Student: The target is the sensory rhodopsin transducer from Thermotogales, and the site spans several strands and nearby loops. The binder is an antibody Fv.

Target: MNGARKWFFPDGYIPNGKRGYLVSHESLCIMNTGDETAKIRITFLFEDSKPVVHEVEISPMKSLHLRLDKLGIPKCKPYSIMAESNVPVVMQLSRLDVGKNHYTLMTTIGYWEE

Starting design: VH: QVQLQESGPGLVKPSETLSLTCTVSGFSVFSYILHWVRQAPGKGLEWLGVIFDLGTTDYNTPFTSRLTISVDTSKNQFSLKLSSVTAADTAVYYCARLDGSSLLHWGQGTLVTVSS VL: EIVLTQSPDFQSVTPKEKVTITCRASQSESNSLHWYQQKPDQSPKLLIKHASTLLSGIPSRFSGSGSGTDFTLTINSLEAEDAATYYCQQWKSFKLTFGQGTKLEIK

Computed backbone of the complex, before any changes:
Amino acid sequence: MNGARKWFFPDGYIPNGKRGYLVSHESLCIMNTGDETAKIRITFLFEDSKPVVHEVEISPMKSLHLRLDKLGIPKCKPYSIMAESNVPVVMQLSRLDVGKNHYTLMTTIGYWEE
Amino acid sequence: QVQLQESGPGLVKPSETLSLTCTVSGFSVFSYILHWVRQAPGKGLEWLGVIFDLGTTDYNTPFTSRLTISVDTSKNQFSLKLSSVTAADTAVYYCARLDGSSLLHWGQGTLVTVSS
Amino acid sequence: EIVLTQSPDFQSVTPKEKVTITCRASQSESNSLHWYQQKPDQSPKLLIKHASTLLSGIPSRFSGSGSGTDFTLTINSLEAEDAATYYCQQWKSFKLTFGQGTKLEIK
């Protein structure tokens, strides 16, 4: 079985800048190589407010590129992500941060346990 | 060998709190998603709730105000508390482990009777 | 919320007959439909996962089929030991739903 059931991304952030047609955003990318539907509970942890929970699913042999900027999570506010799946998956976080003085693309594989 | 076993009082008075513990062996409660299910005499299976190994919970809608599920990783146990019980809460209570998308491993069940 | 409706509620059957039990879901879900067998005074036992995958050690006379909202459990040649109550189970967002059960008795 590929991947893990628990994933952690300590540094989440949704920028709000634009540059031409490019819009700043953050994506949680998830891959399910197993034979069962992955059902994933994603918890966003903030410095000064209550956690927010979202749930998603991914069919066997599919990927999901979840735009975090489309989930109602506050922009320009730091958060951490912890995620738990019923079956092992692989997770990656990507951020495009564009504005008048910068053009930054970042990606990281998550810290995982199991 | 994966094993789950329910324990607790078999008799609870109305309006009191039903409290059960599931002791597990062959795996760690920290590593699995765990469920409680009950079955009233002569009736079908009723899902009560789930606890994730990281400690978050979700409960079946009728029980959201009365049900608490918790985990104790140091004792390798997880627990159910159901407050303000009535005779309708008389049932066999099962703990079970989620394996993928299904409940493969179940405890033997324990009968709890709510009676004066 | 998913509601699972099984049919029939009860069936009295003769050994060696073919038995069919149905489970209808109120909304479509992935192949996360499972079948359990429960004998009197015992815990439920998983028979079939993902609609059609038979668990190791389960006799080949058991089979499952279906997708979307309509699922079937079949016992091709009933044996006396198959007298039990059968449940379908599905889940969404980690919340589980069981069908009301189908009780099989031997004539």

Tutor: Every structure and binding outcome here is predicted by a model, not measured. Binder residues carry VH or VL and are numbered sequentially along each chain; unlabelled residues are the target's.

Student: How do VH Leu54Gly, VH Gly100Ser and VL Ser32Thr affect affinity?

Tutor: Predicted affinity decreases sharply, and no reliable pose emerges. Glycine removes the VH Leu54 side chain that rests against Lys6, Phe8 and Glu84, a plausible cost, though this trial cannot separate the mutations.

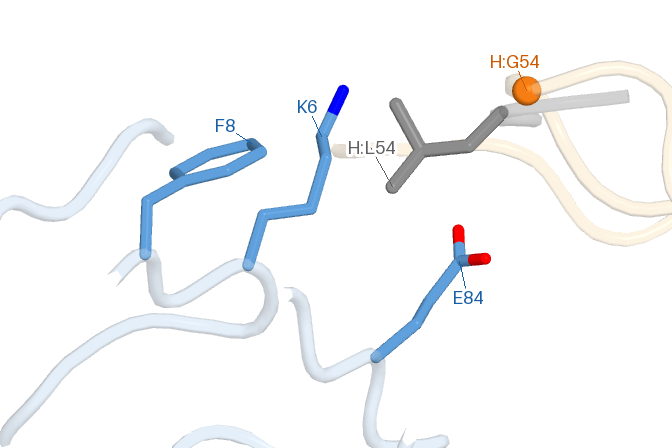
VH Leu54Gly overlaid on the earlier pose, with the old side chain gray, the new residue orange, and target Lys6, Phe8 and Glu84 blue. Dashes in these pictures mark polar contacts in a single prediction; the text follows the consensus of the predictions, so the two can differ.

Student: Do VH Asp53Tyr, VH Thr56Trp and VH Leu98Ser weaken or strengthen binding?

Tutor: They greatly weaken predicted binding, leaving the placement uncertain. Tyrosine cannot keep VH Asp53's salt bridges to Arg5 and Lys6, and two new aromatics may crowd CDR-H2.

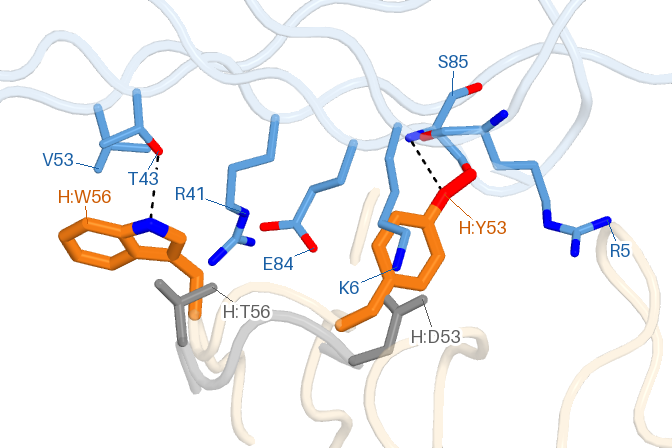
VH Asp53Tyr and VH Thr56Trp near Arg5, Lys6, Arg41 and Glu84.

Student: In which direction do VH Asp53Ile and VH Ser101Arg push binding?

Tutor: Far downward in the model, with no dependable pose. Isoleucine forfeits the same salt bridges, while a long arginine replaces a serine that grazes Glu36 and Asn86. Either could be responsible.

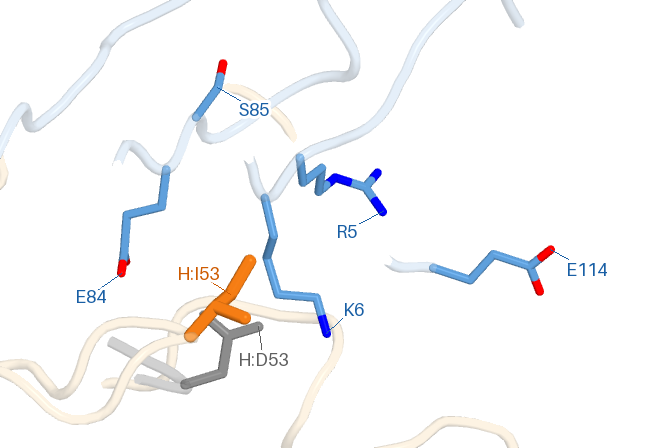
VH Asp53Ile near Arg5, Lys6 and Glu84.

Student: Tell me whether VH Ile33Phe binds better or worse than the best design so far.

Tutor: Worse, by prediction. The isoleucine lightly touches Arg5, Glu84, Ser85 and Asn86. Without a trustworthy pose for the variant, contacts don't explain the drop.

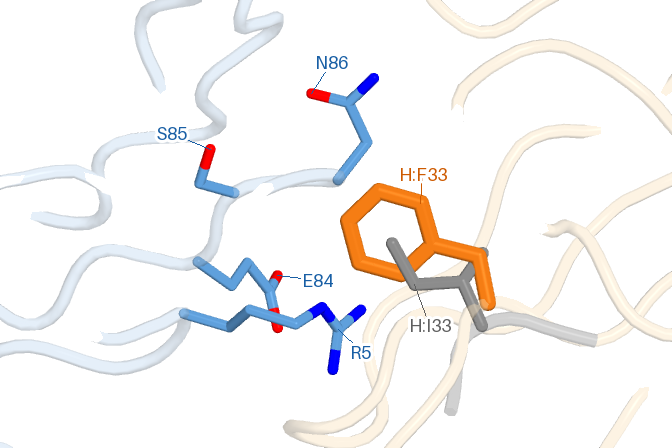
VH Ile33Phe near Arg5, Glu84, Ser85 and Asn86.

Student: Evaluate the effect of VH Thr56Trp and VL Phe94Thr on affinity.

Tutor: Computed affinity decreases steeply, and the pose is unresolved. Threonine probably cannot cover Lys39, Ile40 and Asn86 as VL Phe94 does, although the added tryptophan near Arg41 may also matter.

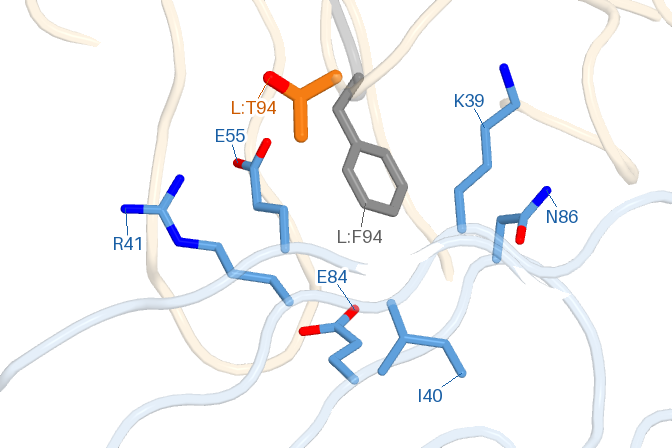
VL Phe94Thr near Lys39, Ile40 and Asn86.

Student: Do VH Phe30Thr and VH Asp53Leu weaken or strengthen binding?

Tutor: They strengthen predicted binding, and both carry forward. VH Thr30 adds a hydrogen bond to Lys6 alongside the backbone one. VH Leu53 gives up the salt bridges but lies against Arg5, Lys6 and Glu84, whose side chains have nonpolar stems. It also removes a negative charge beside Glu84, which may help, though neither mutation is tested alone. Elsewhere, VL Lys49 gains a salt bridge to Glu36.

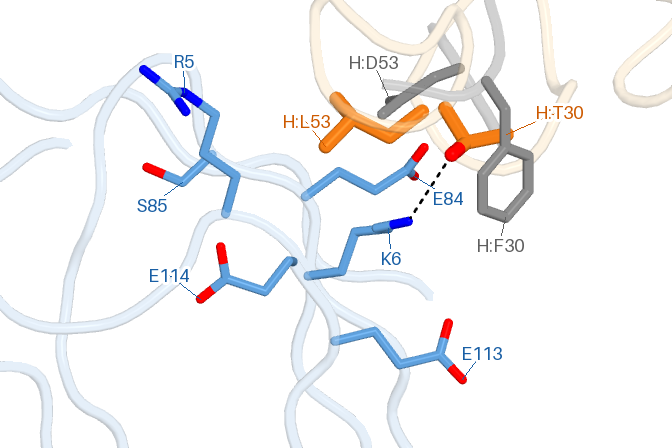
VH Asp53Leu and VH Phe30Thr near Arg5, Lys6 and Glu84.

Student: Which way do VH Asp58Trp and VL His50Tyr push binding?

Tutor: Steeply downward in the prediction, with no settled pose. Tryptophan cannot replace VH Asp58's salt bridge to Arg41, and tyrosine enlarges a residue that only brushes Glu36. Bulk may be the problem.

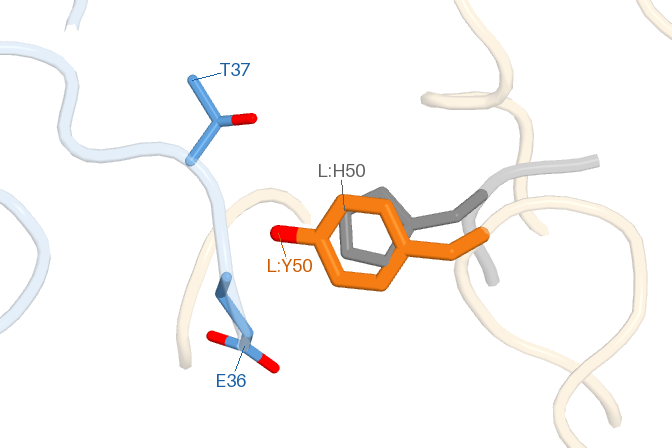
VL His50Tyr near Glu36 and Thr37.

Student: Do VH Leu53Phe and VH Asp58Glu leave binding better or worse?

Tutor: Worse, as modelled. Phenylalanine keeps leucine's partners, and glutamate keeps the Arg41 salt bridge. However, VH Ile33 loses its packing against Asn86 and VH Leu54 against Lys6, suggesting that the larger residues disturb their neighbours.

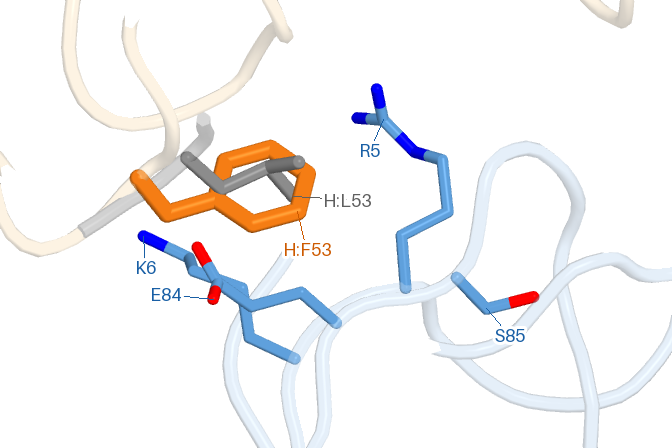
VH Leu53Phe near Arg5, Lys6 and Glu84.

Student: What do VH Leu53Phe, VL Trp91Glu and VL Phe94Glu do to affinity?

Tutor: Expected affinity decreases greatly, and no clear pose remains. Both VL aromatics lie against Lys39. Glutamates would sacrifice that broad surface, and the one at VL 94 could repel Glu55.

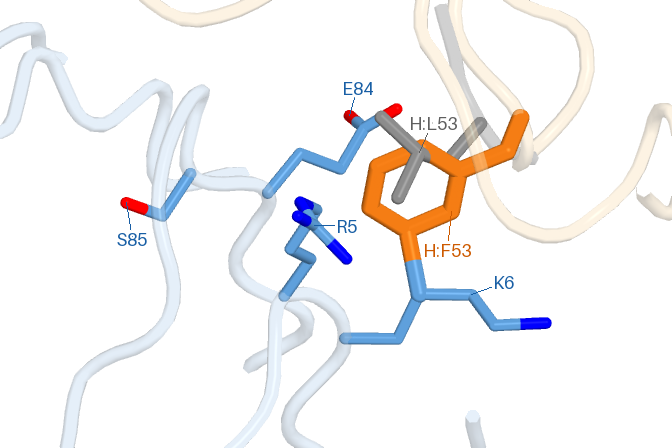
VH Leu53Phe beside Arg5, Lys6, Glu84 and Ser85.

Student: Do VH Ser31Arg, VH Leu54Ser and VH Thr56Ser weaken or strengthen binding?

Tutor: They severely weaken modelled binding, leaving no reliable placement. Serine is probably too small to replace VH Leu54 against Lys6, Phe8, Met82 and Glu84, and the new arginine may repel Arg5.

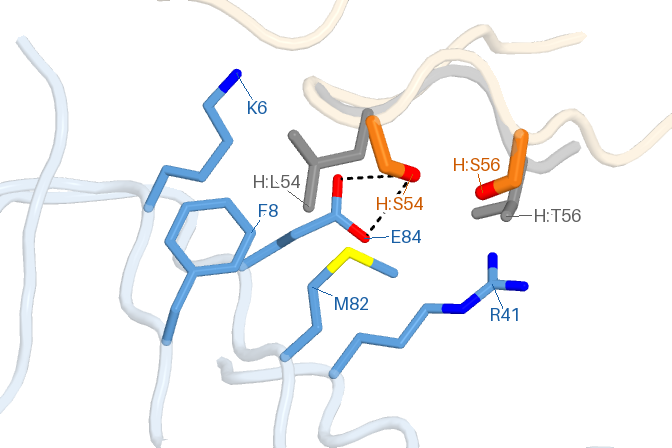
VH Leu54Ser and VH Thr56Ser near Phe8, Arg41, Met82 and Glu84.

Student: In which direction do VH Leu54Met and VL Trp91Tyr push binding?

Tutor: Downward, the model predicts. Methionine retains leucine's contacts. Tyrosine stays against Lys39 and adds a backbone hydrogen bond there, but loses tryptophan's packing with Asn86. That loss or methionine's flexibility could be the cost.

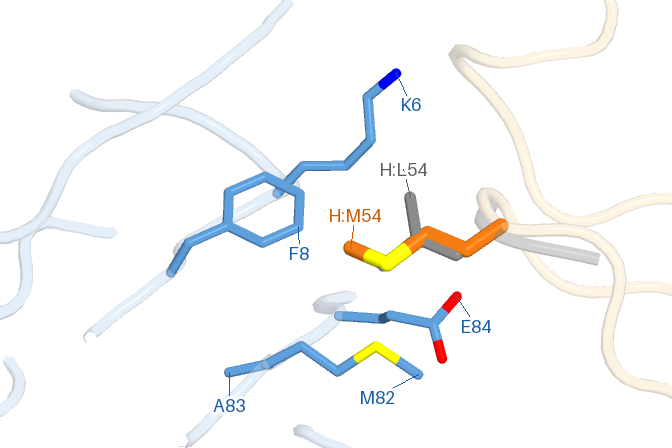
VH Leu54Met near Lys6, Phe8, Met82 and Glu84.

Student: Tell me whether VH Leu53Arg leaves binding better or worse.

Tutor: Predicted binding is worse. Arginine gains a salt bridge to Glu84 and a hydrogen bond to Ser85's backbone, but brings positive charge close to Arg5. VH Thr30 loses its backbone bond to Lys6, and VH Tyr32 and VH Ile33 lose packing with Arg5 and Asn86, respectively. This patch of mixed charges seems to suit neutral leucine better.

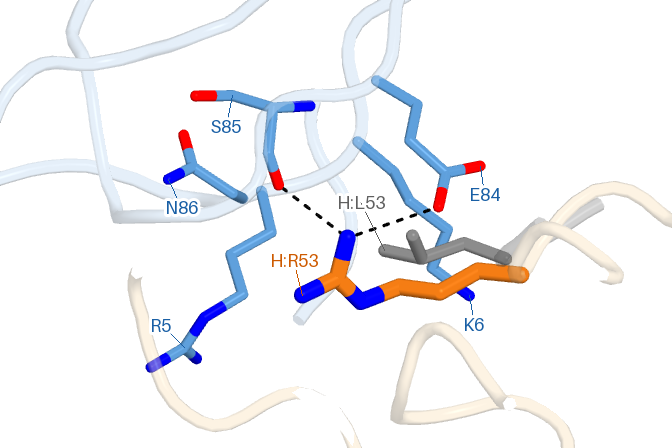
VH Leu53Arg near Arg5, Lys6, Glu84 and Ser85.

Student: Evaluate the effect of VH Tyr32Phe and VL Ser30Thr on affinity.

Tutor: There is no discernible effect on predicted affinity, and neither is kept. Either ring rests on Arg5, so the hydroxyl looks dispensable. Neither residue at VL 30 contacts the target consistently.

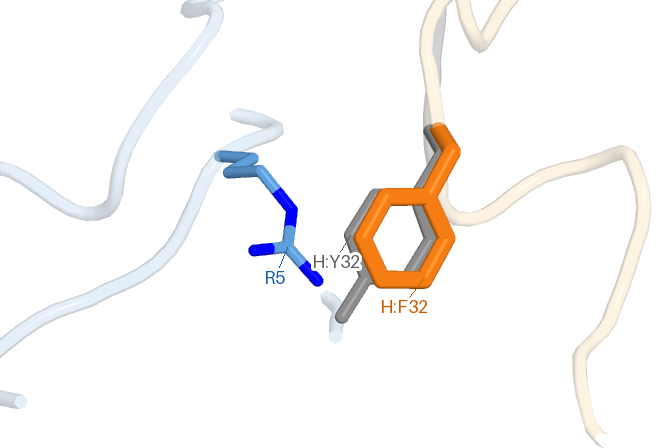
VH Tyr32Phe beside Arg5.

Student: Does VH Ile33Phe weaken or strengthen binding in the best design so far?

Tutor: It strengthens predicted binding and carries forward. Isoleucine packs against Asn86 alone, whereas the ring spans Glu84, Ser85 and Asn86. That apparently outweighs losses elsewhere, including VH Asp58's salt bridge to Arg41. The same mutation fares worse without VH Thr30 and VH Leu53, so its value depends on its neighbours.

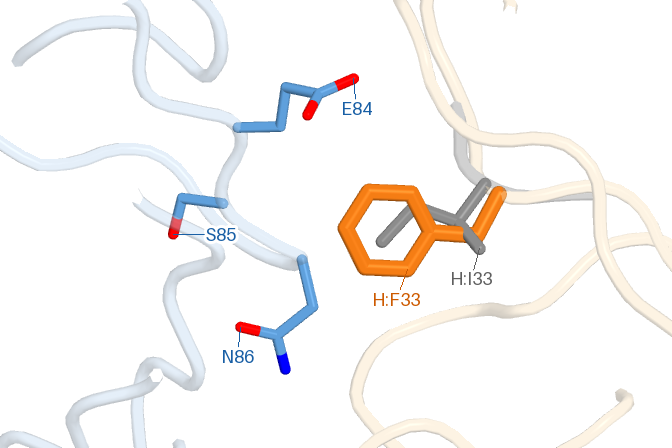
VH Ile33Phe near Glu84, Ser85 and Asn86.

Student: Which way do VL Ser93Arg and VL Phe94Tyr push binding?

Tutor: Downward, as computed. Arginine, like serine, only skims Glu55. Tyrosine hydrogen-bonds to the backbone of Lys39, Ile40 and Arg41 but loses packing against the latter two, so nonpolar contact may matter more here.

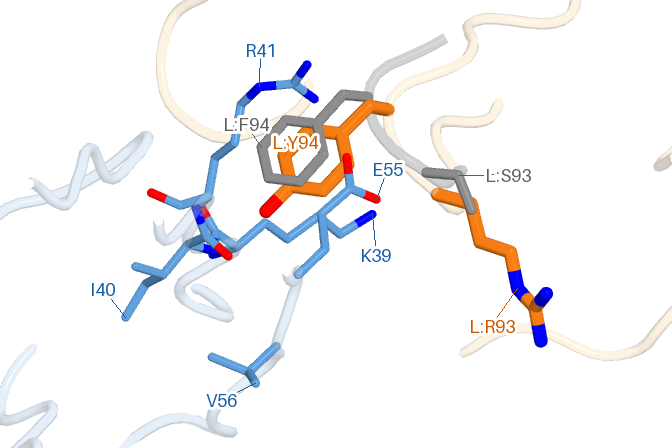
VL Phe94Tyr and VL Ser93Arg near Lys39, Ile40, Arg41 and Glu55.

Student: Do VH Tyr32His, VH Gly100Lys and VL Phe94Met leave binding better or worse?

Tutor: Better, by prediction, and all three are kept. VH Lys100 retains glycine's backbone bond to Asn86, adds a salt bridge to Asp35, and lies along Glu36 and Val87. VL Met94 preserves phenylalanine's contacts, while VH His32 mostly lets go of Arg5. Lysine reaching an acidic loop is a plausible explanation, but no trial isolates it.

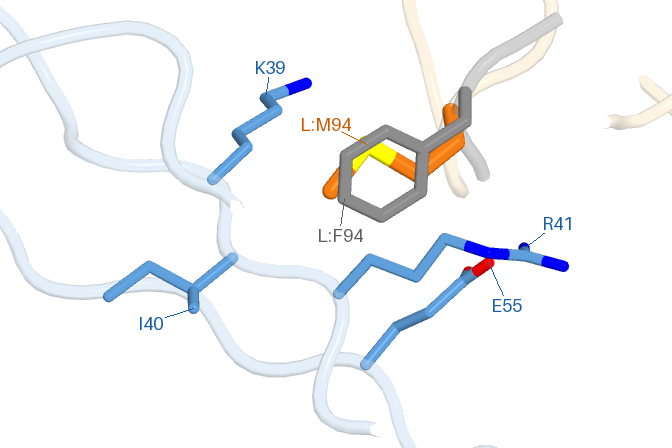
VL Phe94Met near Lys39, Ile40, Arg41 and Glu55.

Student: How do VH Phe33His and VL Trp91Thr affect affinity?

Tutor: Modelled affinity decreases. Histidine loses the packing with Ser85, and threonine keeps a backbone bond to Lys39 without covering Lys39 and Asn86. New salt bridges elsewhere apparently don't compensate.

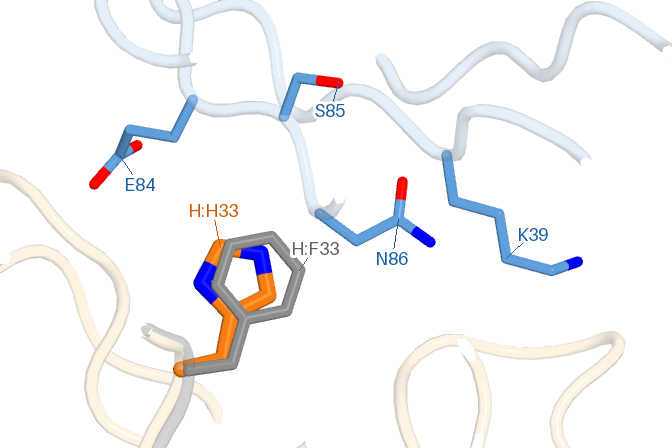
VH Phe33His near Glu84, Ser85 and Asn86.

Student: Do VH Phe52Tyr and VH Leu54Ser weaken or strengthen binding?

Tutor: They weaken predicted binding. Tyrosine stays against Arg41 but loses Glu84. Serine gains a hydrogen bond to Glu84 but keeps only Met82 among leucine's packing partners, and VH Thr30 loses its bonds to Lys6. Again, a polar gain seems not to repay lost packing.

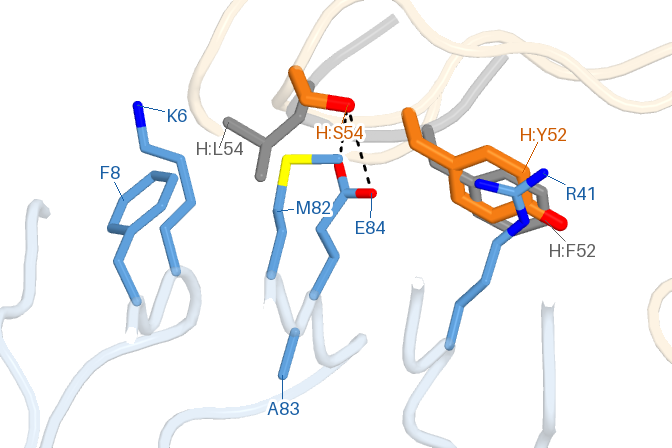
VH Leu54Ser and VH Phe52Tyr near Phe8, Arg41, Met82 and Glu84.

Student: Which design is best overall?

Tutor: The one combining VH Phe30Thr, VH Tyr32His, VH Ile33Phe, VH Asp53Leu, VH Gly100Lys and VL Phe94Met. It is predicted to bind far better than the start, with a confidently modelled interface.

Its sequence: VH: QVQLQESGPGLVKPSETLSLTCTVSGFSVTSHFLHWVRQAPGKGLEWLGVIFLLGTTDYNTPFTSRLTISVDTSKNQFSLKLSSVTAADTAVYYCARLDKSSLLHWGQGTLVTVSS VL: EIVLTQSPDFQSVTPKEKVTITCRASQSESNSLHWYQQKPDQSPKLLIKHASTLLSGIPSRFSGSGSGTDFTLTINSLEAEDAATYYCQQWKSMKLTFGQGTKLEIK

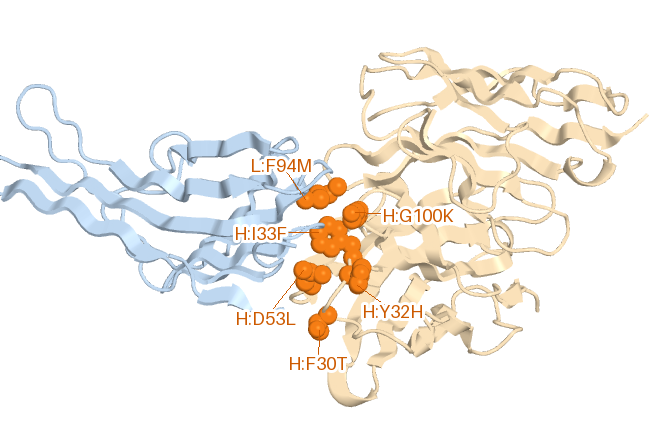
The final complex, with the target pale blue, the binder pale orange and the mutated side chains as orange spheres.

Student: What does this target want from a binder?

Tutor: The predictions favor nonpolar side chains laid across a largely charged surface. In VH, that means leucine at 53 against Arg5, Lys6 and Glu84, leucine at 54 reaching Phe8 and Met82, and phenylalanine at 52 against Arg41 and Glu84. With VH Thr30 and VH Leu53 present, they favor phenylalanine at VH 33. In VL, they favor tryptophan at 91 over Lys39 and Asn86, and methionine or phenylalanine at 94 near Ile40. Polar partners complete the interface: VH Thr30 for Lys6, VH Lys100 for Asp35 and VL Lys49 for Glu36.

They disfavor arginine at VH 53, shrinking VH 54 or VL 91, polar residues at VL 94, and tryptophan at VH 56 or VH 58. Most of these preferences come from combined mutations, so they remain inferences.